# Varying a minibinder against 2-C-methyl-D-erythritol 2,4-cyclodiphosphate synthase

The target is 2-C-methyl-D-erythritol 2,4-cyclodiphosphate synthase from Actinomycetota.

Target sequence: MRIGTGFDIHRHKSDIDLFIGTVKIEGPGFIAHSDGDIVAHALIDALLGTVALGDIGDFFPSDDEKWSNASGEELVLIIKDKVYEAGLNIENIDVIVLSNIVNISSIKEKIKTSIAELLEIPPSVVSIKGKTTDGYGVLGEEEASASFVTVLGSIN

Starting binder: GREEDDDELVAAYMNEAAAAFADFFNFYYYFLSKNGKPSRRDEEEAEEFAEFMFEAMMEMLERIMEFLRRRRRG

Backbone model:
């Protein structure tokens, strides 16, 4: 039995498309080299951690222009193939999102379904939780959102 | 044995969750410090995030423990 974790944090910026958990939603996107999808990126690190294959930077270096416009969905699919070749069986995925910009309650079912479909696992093993407070929500460049992802699995 | 392996898995989760918690709150308080001393509202909101993180960690821990119980039965 193995556990992998990932953590990602990015600041928001107006006039950038917002992707979270591979779902496009209304709101200010992330300042990043890619789409800055904090959930997808943390998930990739968590998946890689279960099989000890390194981290997202080992596979998708930030100085490689090949990945500068890659979607979180595209990166997750690549990492899925790597970790399944290593023999990973996913038992549970837990996603935590801390954000005053993104209201997770309204989109958690879409994120859950998207992750489950991408990884070819039952939605029942994916849990999404988020916290939003009224005091931190300022649209613009000084606000950030974070995600912590845990993958529990076994190796064949 | 299995109890020691189960304890190590629980400890690994708790360590990684604590590290992520620390990273978030280091970033959060760094952001606040750029705008002066934290207000009473800033501290209350930090407590809300902390309580949520703790509850979410405990819920995931309960799922880990449930999984370990099923493995013992199977």

Every structure and every effect on binding described here comes from computation, not experiment.

1. The first candidate carries L9→V in the binder's first helix and R41→K in its second. L9 rests against target M1, R2 and I3, while R41 has no lasting contact. The predicted consequence is that binding holds about level, so the starting design remains the running best. The pose shifts, and V9 keeps target M1 and I3 but loses R2, suggesting that a shorter hydrophobic side chain suffices.

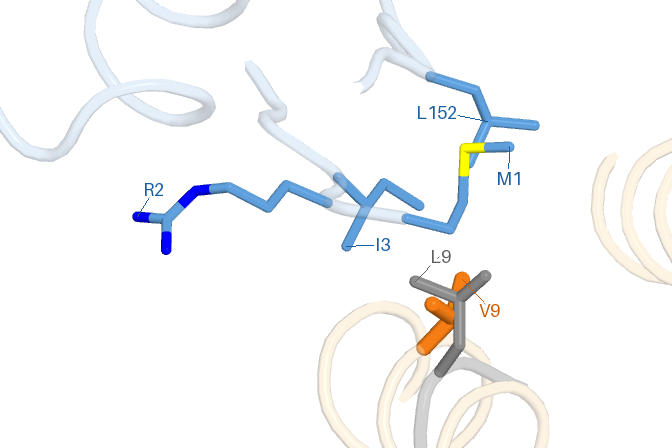
L9→V beside target M1, R2, I3 and L152, with the old side chain gray, the new one orange and target residues blue. Only one of the repeated predictions is pictured each time, with dashes for its possible hydrogen bonds; the description keeps to bonds found in a majority of the models.

2. Next come Y13→F, E45→G and M60→S. Y13 lies against target I3 and T150, E45 against T133, and M60 against D94 and T150. Incorporating these substitutions is expected to boost affinity, and all are kept. In a shifted pose, F13 adds target F148, G45 skims the Y136–V138 loop, and S60 hydrogen-bonds to target D94. A nonpolar ring plausibly suits the largely hydrophobic strand surface, and a hydroxyl suits aspartate, but their contributions cannot be separated.

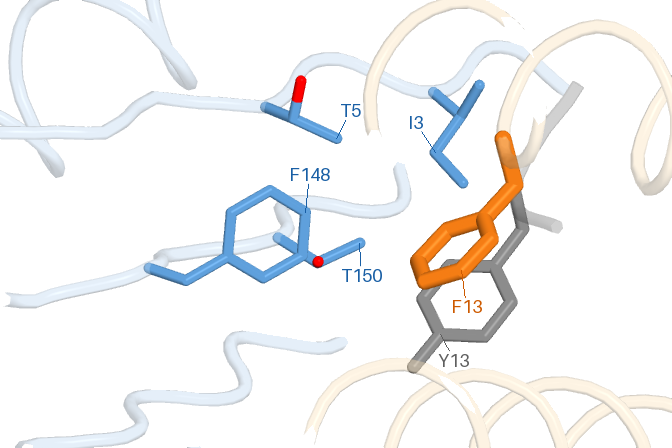
Y13→F with target I3, T5, F148 and T150.

3. This candidate pairs F49→H with F67→Y. F49 nestles among target I9, L98, T133, V138 and A146, and F67 meets target E91 and L152. The computed verdict is destabilizing for binding, and both are dropped. The binder cannot be placed reliably, but histidine's polar ring may be a poor match for the mostly nonpolar surroundings of position 49.

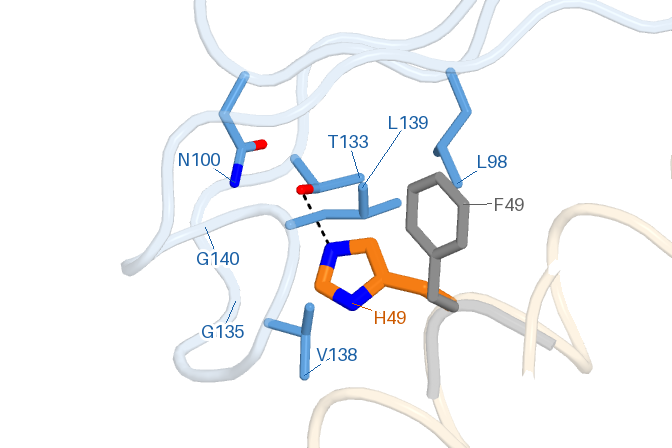
F49→H with target L98, N100, T133, G135 and V138–G140.

4. E48→H alters a residue touching target Y136, and F67→L replaces the ring beside target E91 and L152. On this prediction, the pair would make binding stronger, so it joins the running best. H48 keeps Y136, while L67 keeps L152 and trades E91 for N92. Binder R63 exchanges its salt bridge to target D94 for a hydrogen bond to N92. It also escapes the like charge of target K129, which may help.

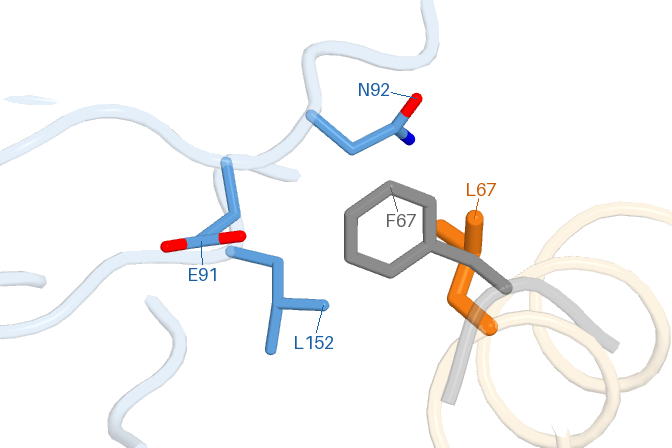
F67→L with target E91, N92 and L152.

5. F13→M comes with F52→S. F13 covers target I3, F148 and T150, and F52 lies along the target's T132–D134 loop. The model suggests that these substitutions leave affinity far lower, and neither is kept. M13 retains only I3, and S52 just grazes target L98, K131 and T132. Either lost ring could be responsible.

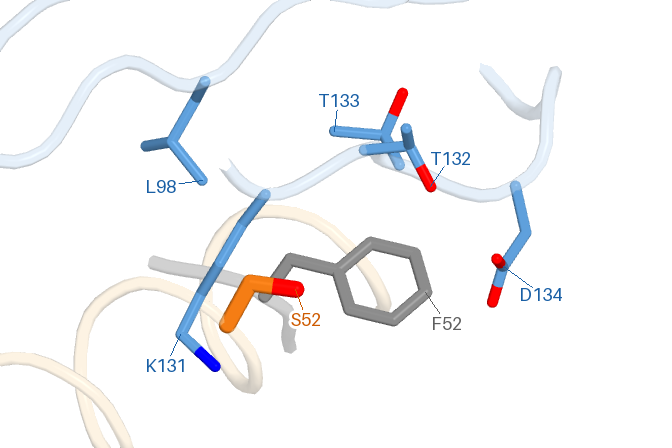
F52→S with target L98 and K131–D134.

6. F13→L and F52→Y revisit the same rings, on the target's strands and T132–D134 loop respectively. The predicted consequence is much worse binding, so the running best stands. No dependable pose emerges. Leucine may lack the breadth needed at position 13, or tyrosine may crowd the loop.

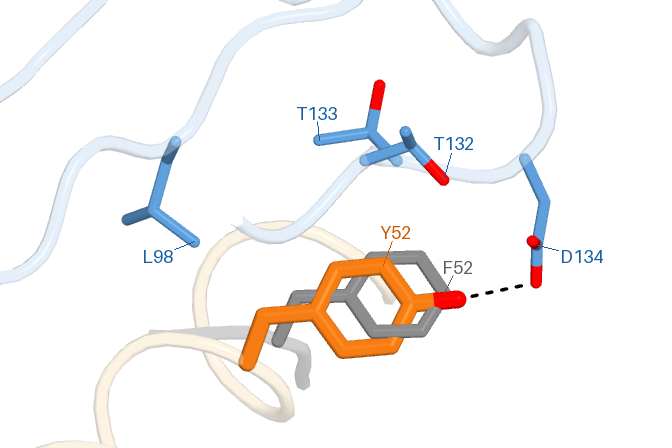
F52→Y with target L98 and T132–D134.

7. F52→R, M53→E and R71→Y all fall in the second helix. F52 borders the target's T132–D134 loop, M53 touches target F7 and L98, and R71 contacts target M1 and forms a salt bridge with E91. Incorporating them is expected to reduce affinity sharply, and they are discarded. The binder's placement is uncertain, but putting a charge against nonpolar F7 and L98 and giving up a salt bridge are both plausible costs.

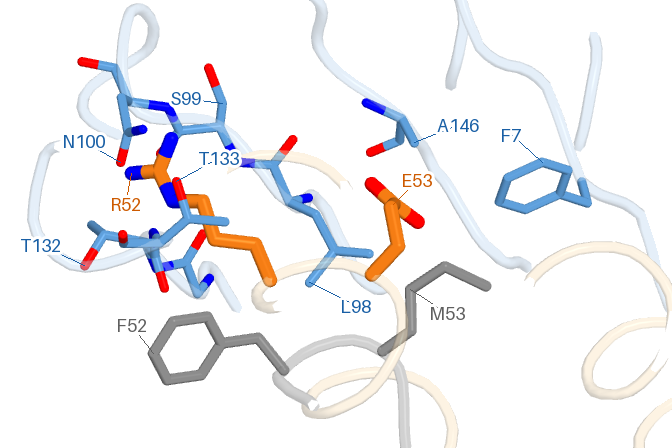
F52→R and M53→E, laid onto the earlier design's pose, with target residues including F7, L98 and K131–T133.

8. F13→T replaces the ring over target I3, F148 and T150, and G45→Q adds a side chain where the binder skims target Y136–V138. The computed verdict is strongly destabilizing, and neither carries forward. With no trustworthy pose, one can only infer that threonine covers too little surface or that glutamine needs too much room.

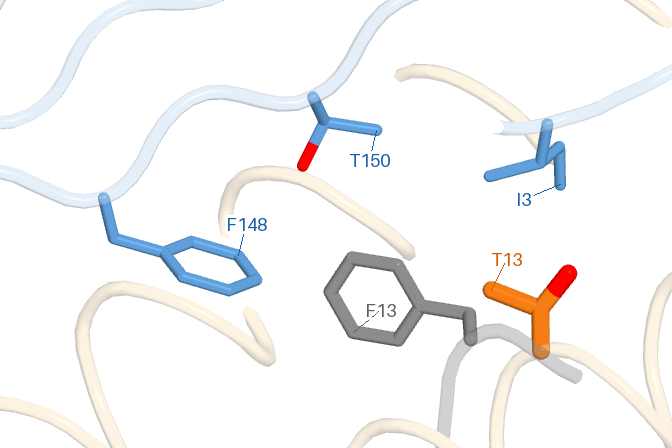
F13→T with target I3, F148 and T150.

9. D5→E changes a residue with no stable target contact, and F52→A removes the ring beside target T132–D134. On this prediction, binding would be stronger, and the candidate becomes the running best. E5 stays unengaged, A52 brushes target L98, K131 and T132, and binder S60 gains a hydrogen bond to target K129. The ring at 52 appears dispensable. Serine made the same light contacts in candidate 5, so suspicion there moves toward F13→M.

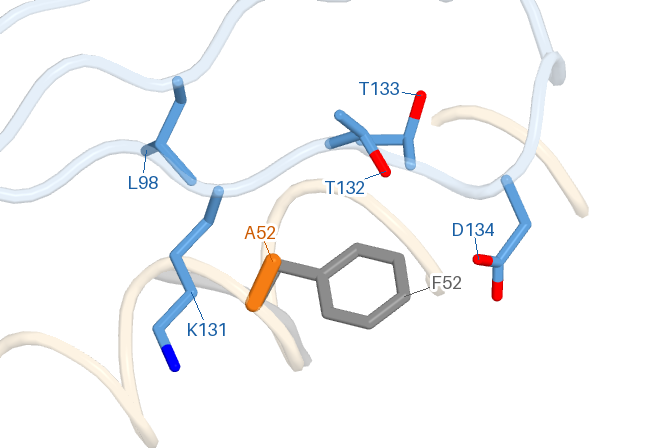
F52→A with target L98 and K131–D134.

10. F13→H is combined with F27→Q. F13 sits on target I3, F148 and T150, and F27 on target I9, R11, L139 and A144. Modelled affinity ends up far lower, so both phenylalanines stay. No reliable complex is obtained, possibly because both substitutions bring polar groups to largely hydrophobic patches.

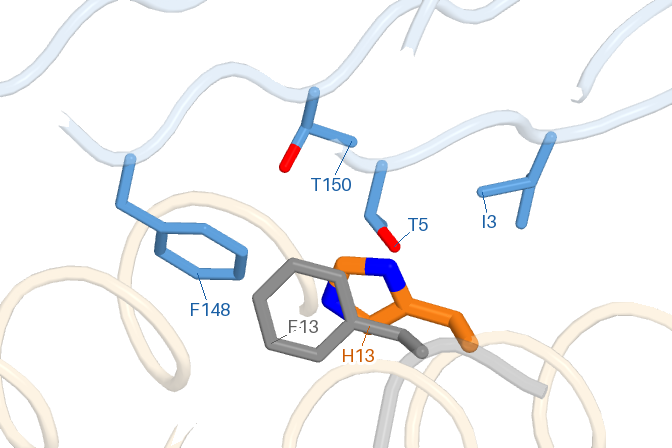
F13→H with target I3, T5, F148 and T150.

11. R41→L and R63→I each replace an arginine. R41 grazes target G135–G137, while R63 hydrogen-bonds to target N92 and touches S127. The predicted consequence is worse binding, and the pair is dropped. L41 brushes target G137, and I63 only skirts N92, D94, S127 and K129, polar neighbours that probably suit isoleucine poorly. Binder A12 and L68 also lose target I3 and M1, respectively.

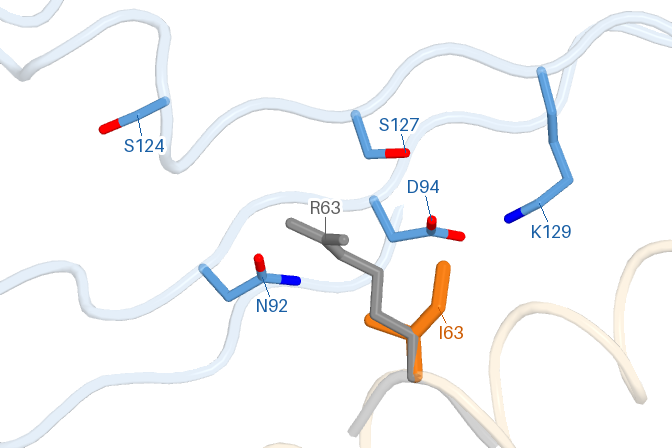
R63→I with target N92, D94, S124, S127 and K129.

12. L9→V returns with A12→T and M53→L. L9 touches target M1 and I3, A12 touches I3, and M53 touches F7 and L98. Incorporating these is expected to boost affinity, and all enter the running best. V9 and T12 preserve their positions' contacts, and L53 keeps only L98. Elsewhere, binder L32 gains target L139, and binder L67 gains contact with L152. This added hydrophobic packing may help, though no single substitution can be credited.

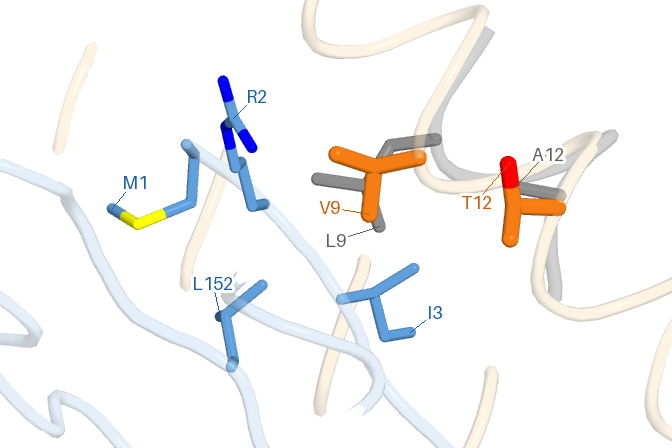
L9→V and A12→T with target M1, R2, I3 and L152.

13. R41→K and A46→F alter residues that have no persistent target contact in the running best. The computed verdict is destabilizing, and neither is retained. K41 grazes target G137 and G140, and F46 scarcely reaches target V138. Binder L53 gains target F7, but binder L32 loses L139. The new ring seems to add bulk with little useful packing.

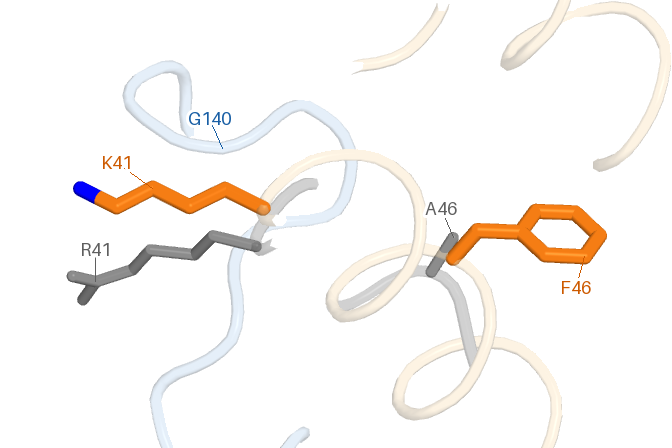
R41→K and A46→F with target G140.

14. A46→F now accompanies E47→L, and neither original residue steadily touches the target. On this prediction, binding would be weaker, so the running best is unchanged. L47 stays unengaged, F46 again just brushes target V138, and binder L32 again loses target L139. The repeat points toward F46, without isolating it.

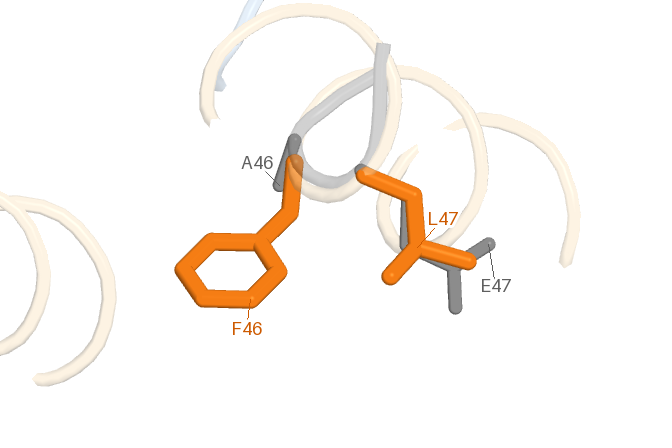
A46→F and E47→L, with no target residue close enough to be drawn.

15. E16→G removes a side chain that rests on and hydrogen-bonds to target T5, while M65→I changes one without lasting contact. It would seem from the model that affinity stays about where it was, and neither is adopted. G16 only skims target T5 and F148, I65 remains unengaged, and binder I64 gains target I3. The hydrogen bond appears expendable. Binder L32 loses target L139 here too, so that loss alone probably does not explain the previous two results.

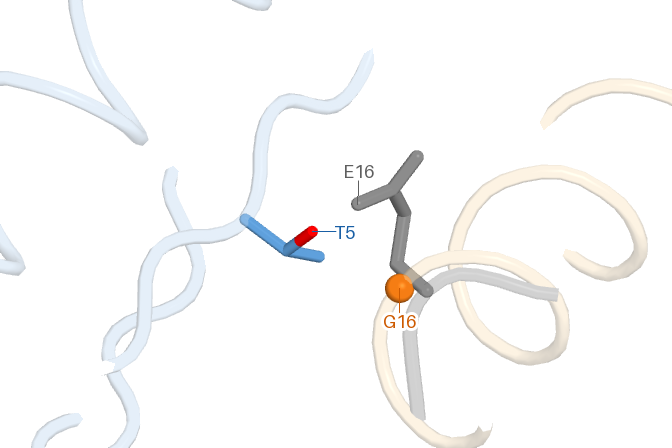
E16→G with target T5.

16. R41→K is paired with R63→N. R41 has no lasting contact, and R63 hydrogen-bonds to target N92. Binding is predicted to hold roughly steady, and the running best stands. K41 grazes target G137, and N63 lightly touches D94 and K129 without the bond to N92. Set beside candidate 11, this suggests that polarity at position 63 matters more than that particular bond.

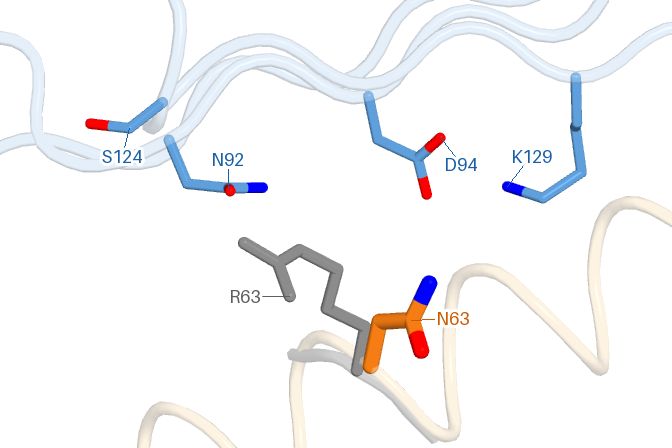
R63→N with target N92, D94, S124 and K129.

17. D23→W, L53→Q and A56→V span both helices. D23 touches target F7, L53 touches L98, and A56 touches I96 and K131. Incorporating them is expected to reduce affinity greatly, and none is kept. W23 adds target I9, while Q53 and V56 keep their partners. However, binder F24 and F49 lose target V138, and binder F27 loses L139. Extra bulk may push the binder off this loop, and glutamine may sit poorly against L98. A new salt bridge from binder E55 to target K131 apparently cannot compensate.

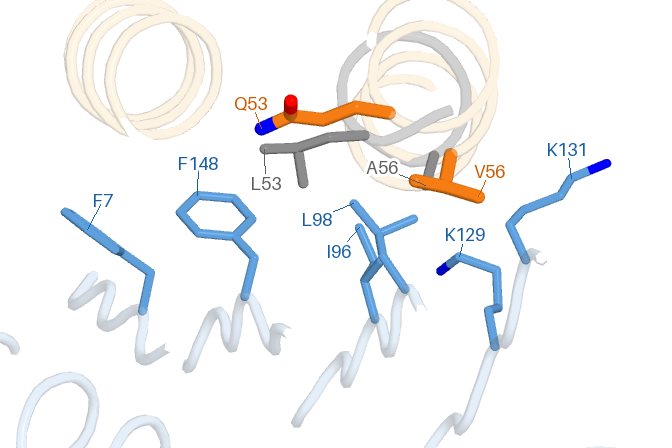
A56→V and L53→Q with target F7, I96, L98, K129, K131 and F148.

The best design overall is candidate 12, which is predicted to bind far better than the start, with a confidently modelled interface. It carries D5→E, L9→V, A12→T, Y13→F, E45→G, E48→H, F52→A, M53→L, M60→S and F67→L.

Final binder: GREEEDDEVVATFMNEAAAAFADFFNFYYYFLSKNGKPSRRDEEGAEHFAEALFEAMMESLERIMELLRRRRRG

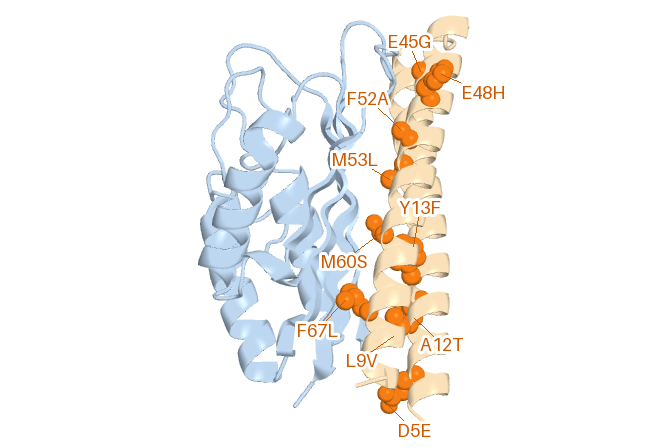
The final complex, with the target pale blue, the binder pale orange and side chains that differ from the start as orange spheres.

For this target, the predictions favor hydrophobic coverage of the strands and the V138–L139 loop. Binder F13 covers target I3, F148 and T150, and every candidate replacing it fares much worse, though always alongside another substitution. Binder F24, F27 and F49 cover the patch around target I9, V138 and L139. Aliphatic side chains suit binder positions 9, 53 and 67, facing target I3, L98 and L152, respectively.

Small residues fit at binder positions 45, 52 and 56. Polar ones are favored at 60 and 63, where serine and arginine hydrogen-bond to the target's N92, D94 and K129 cluster. With the caution that no substitution is tested alone, the predictions argue against polar replacements at binder positions 13, 27, 49 and 53, a bulky ring at 46, and isoleucine at 63.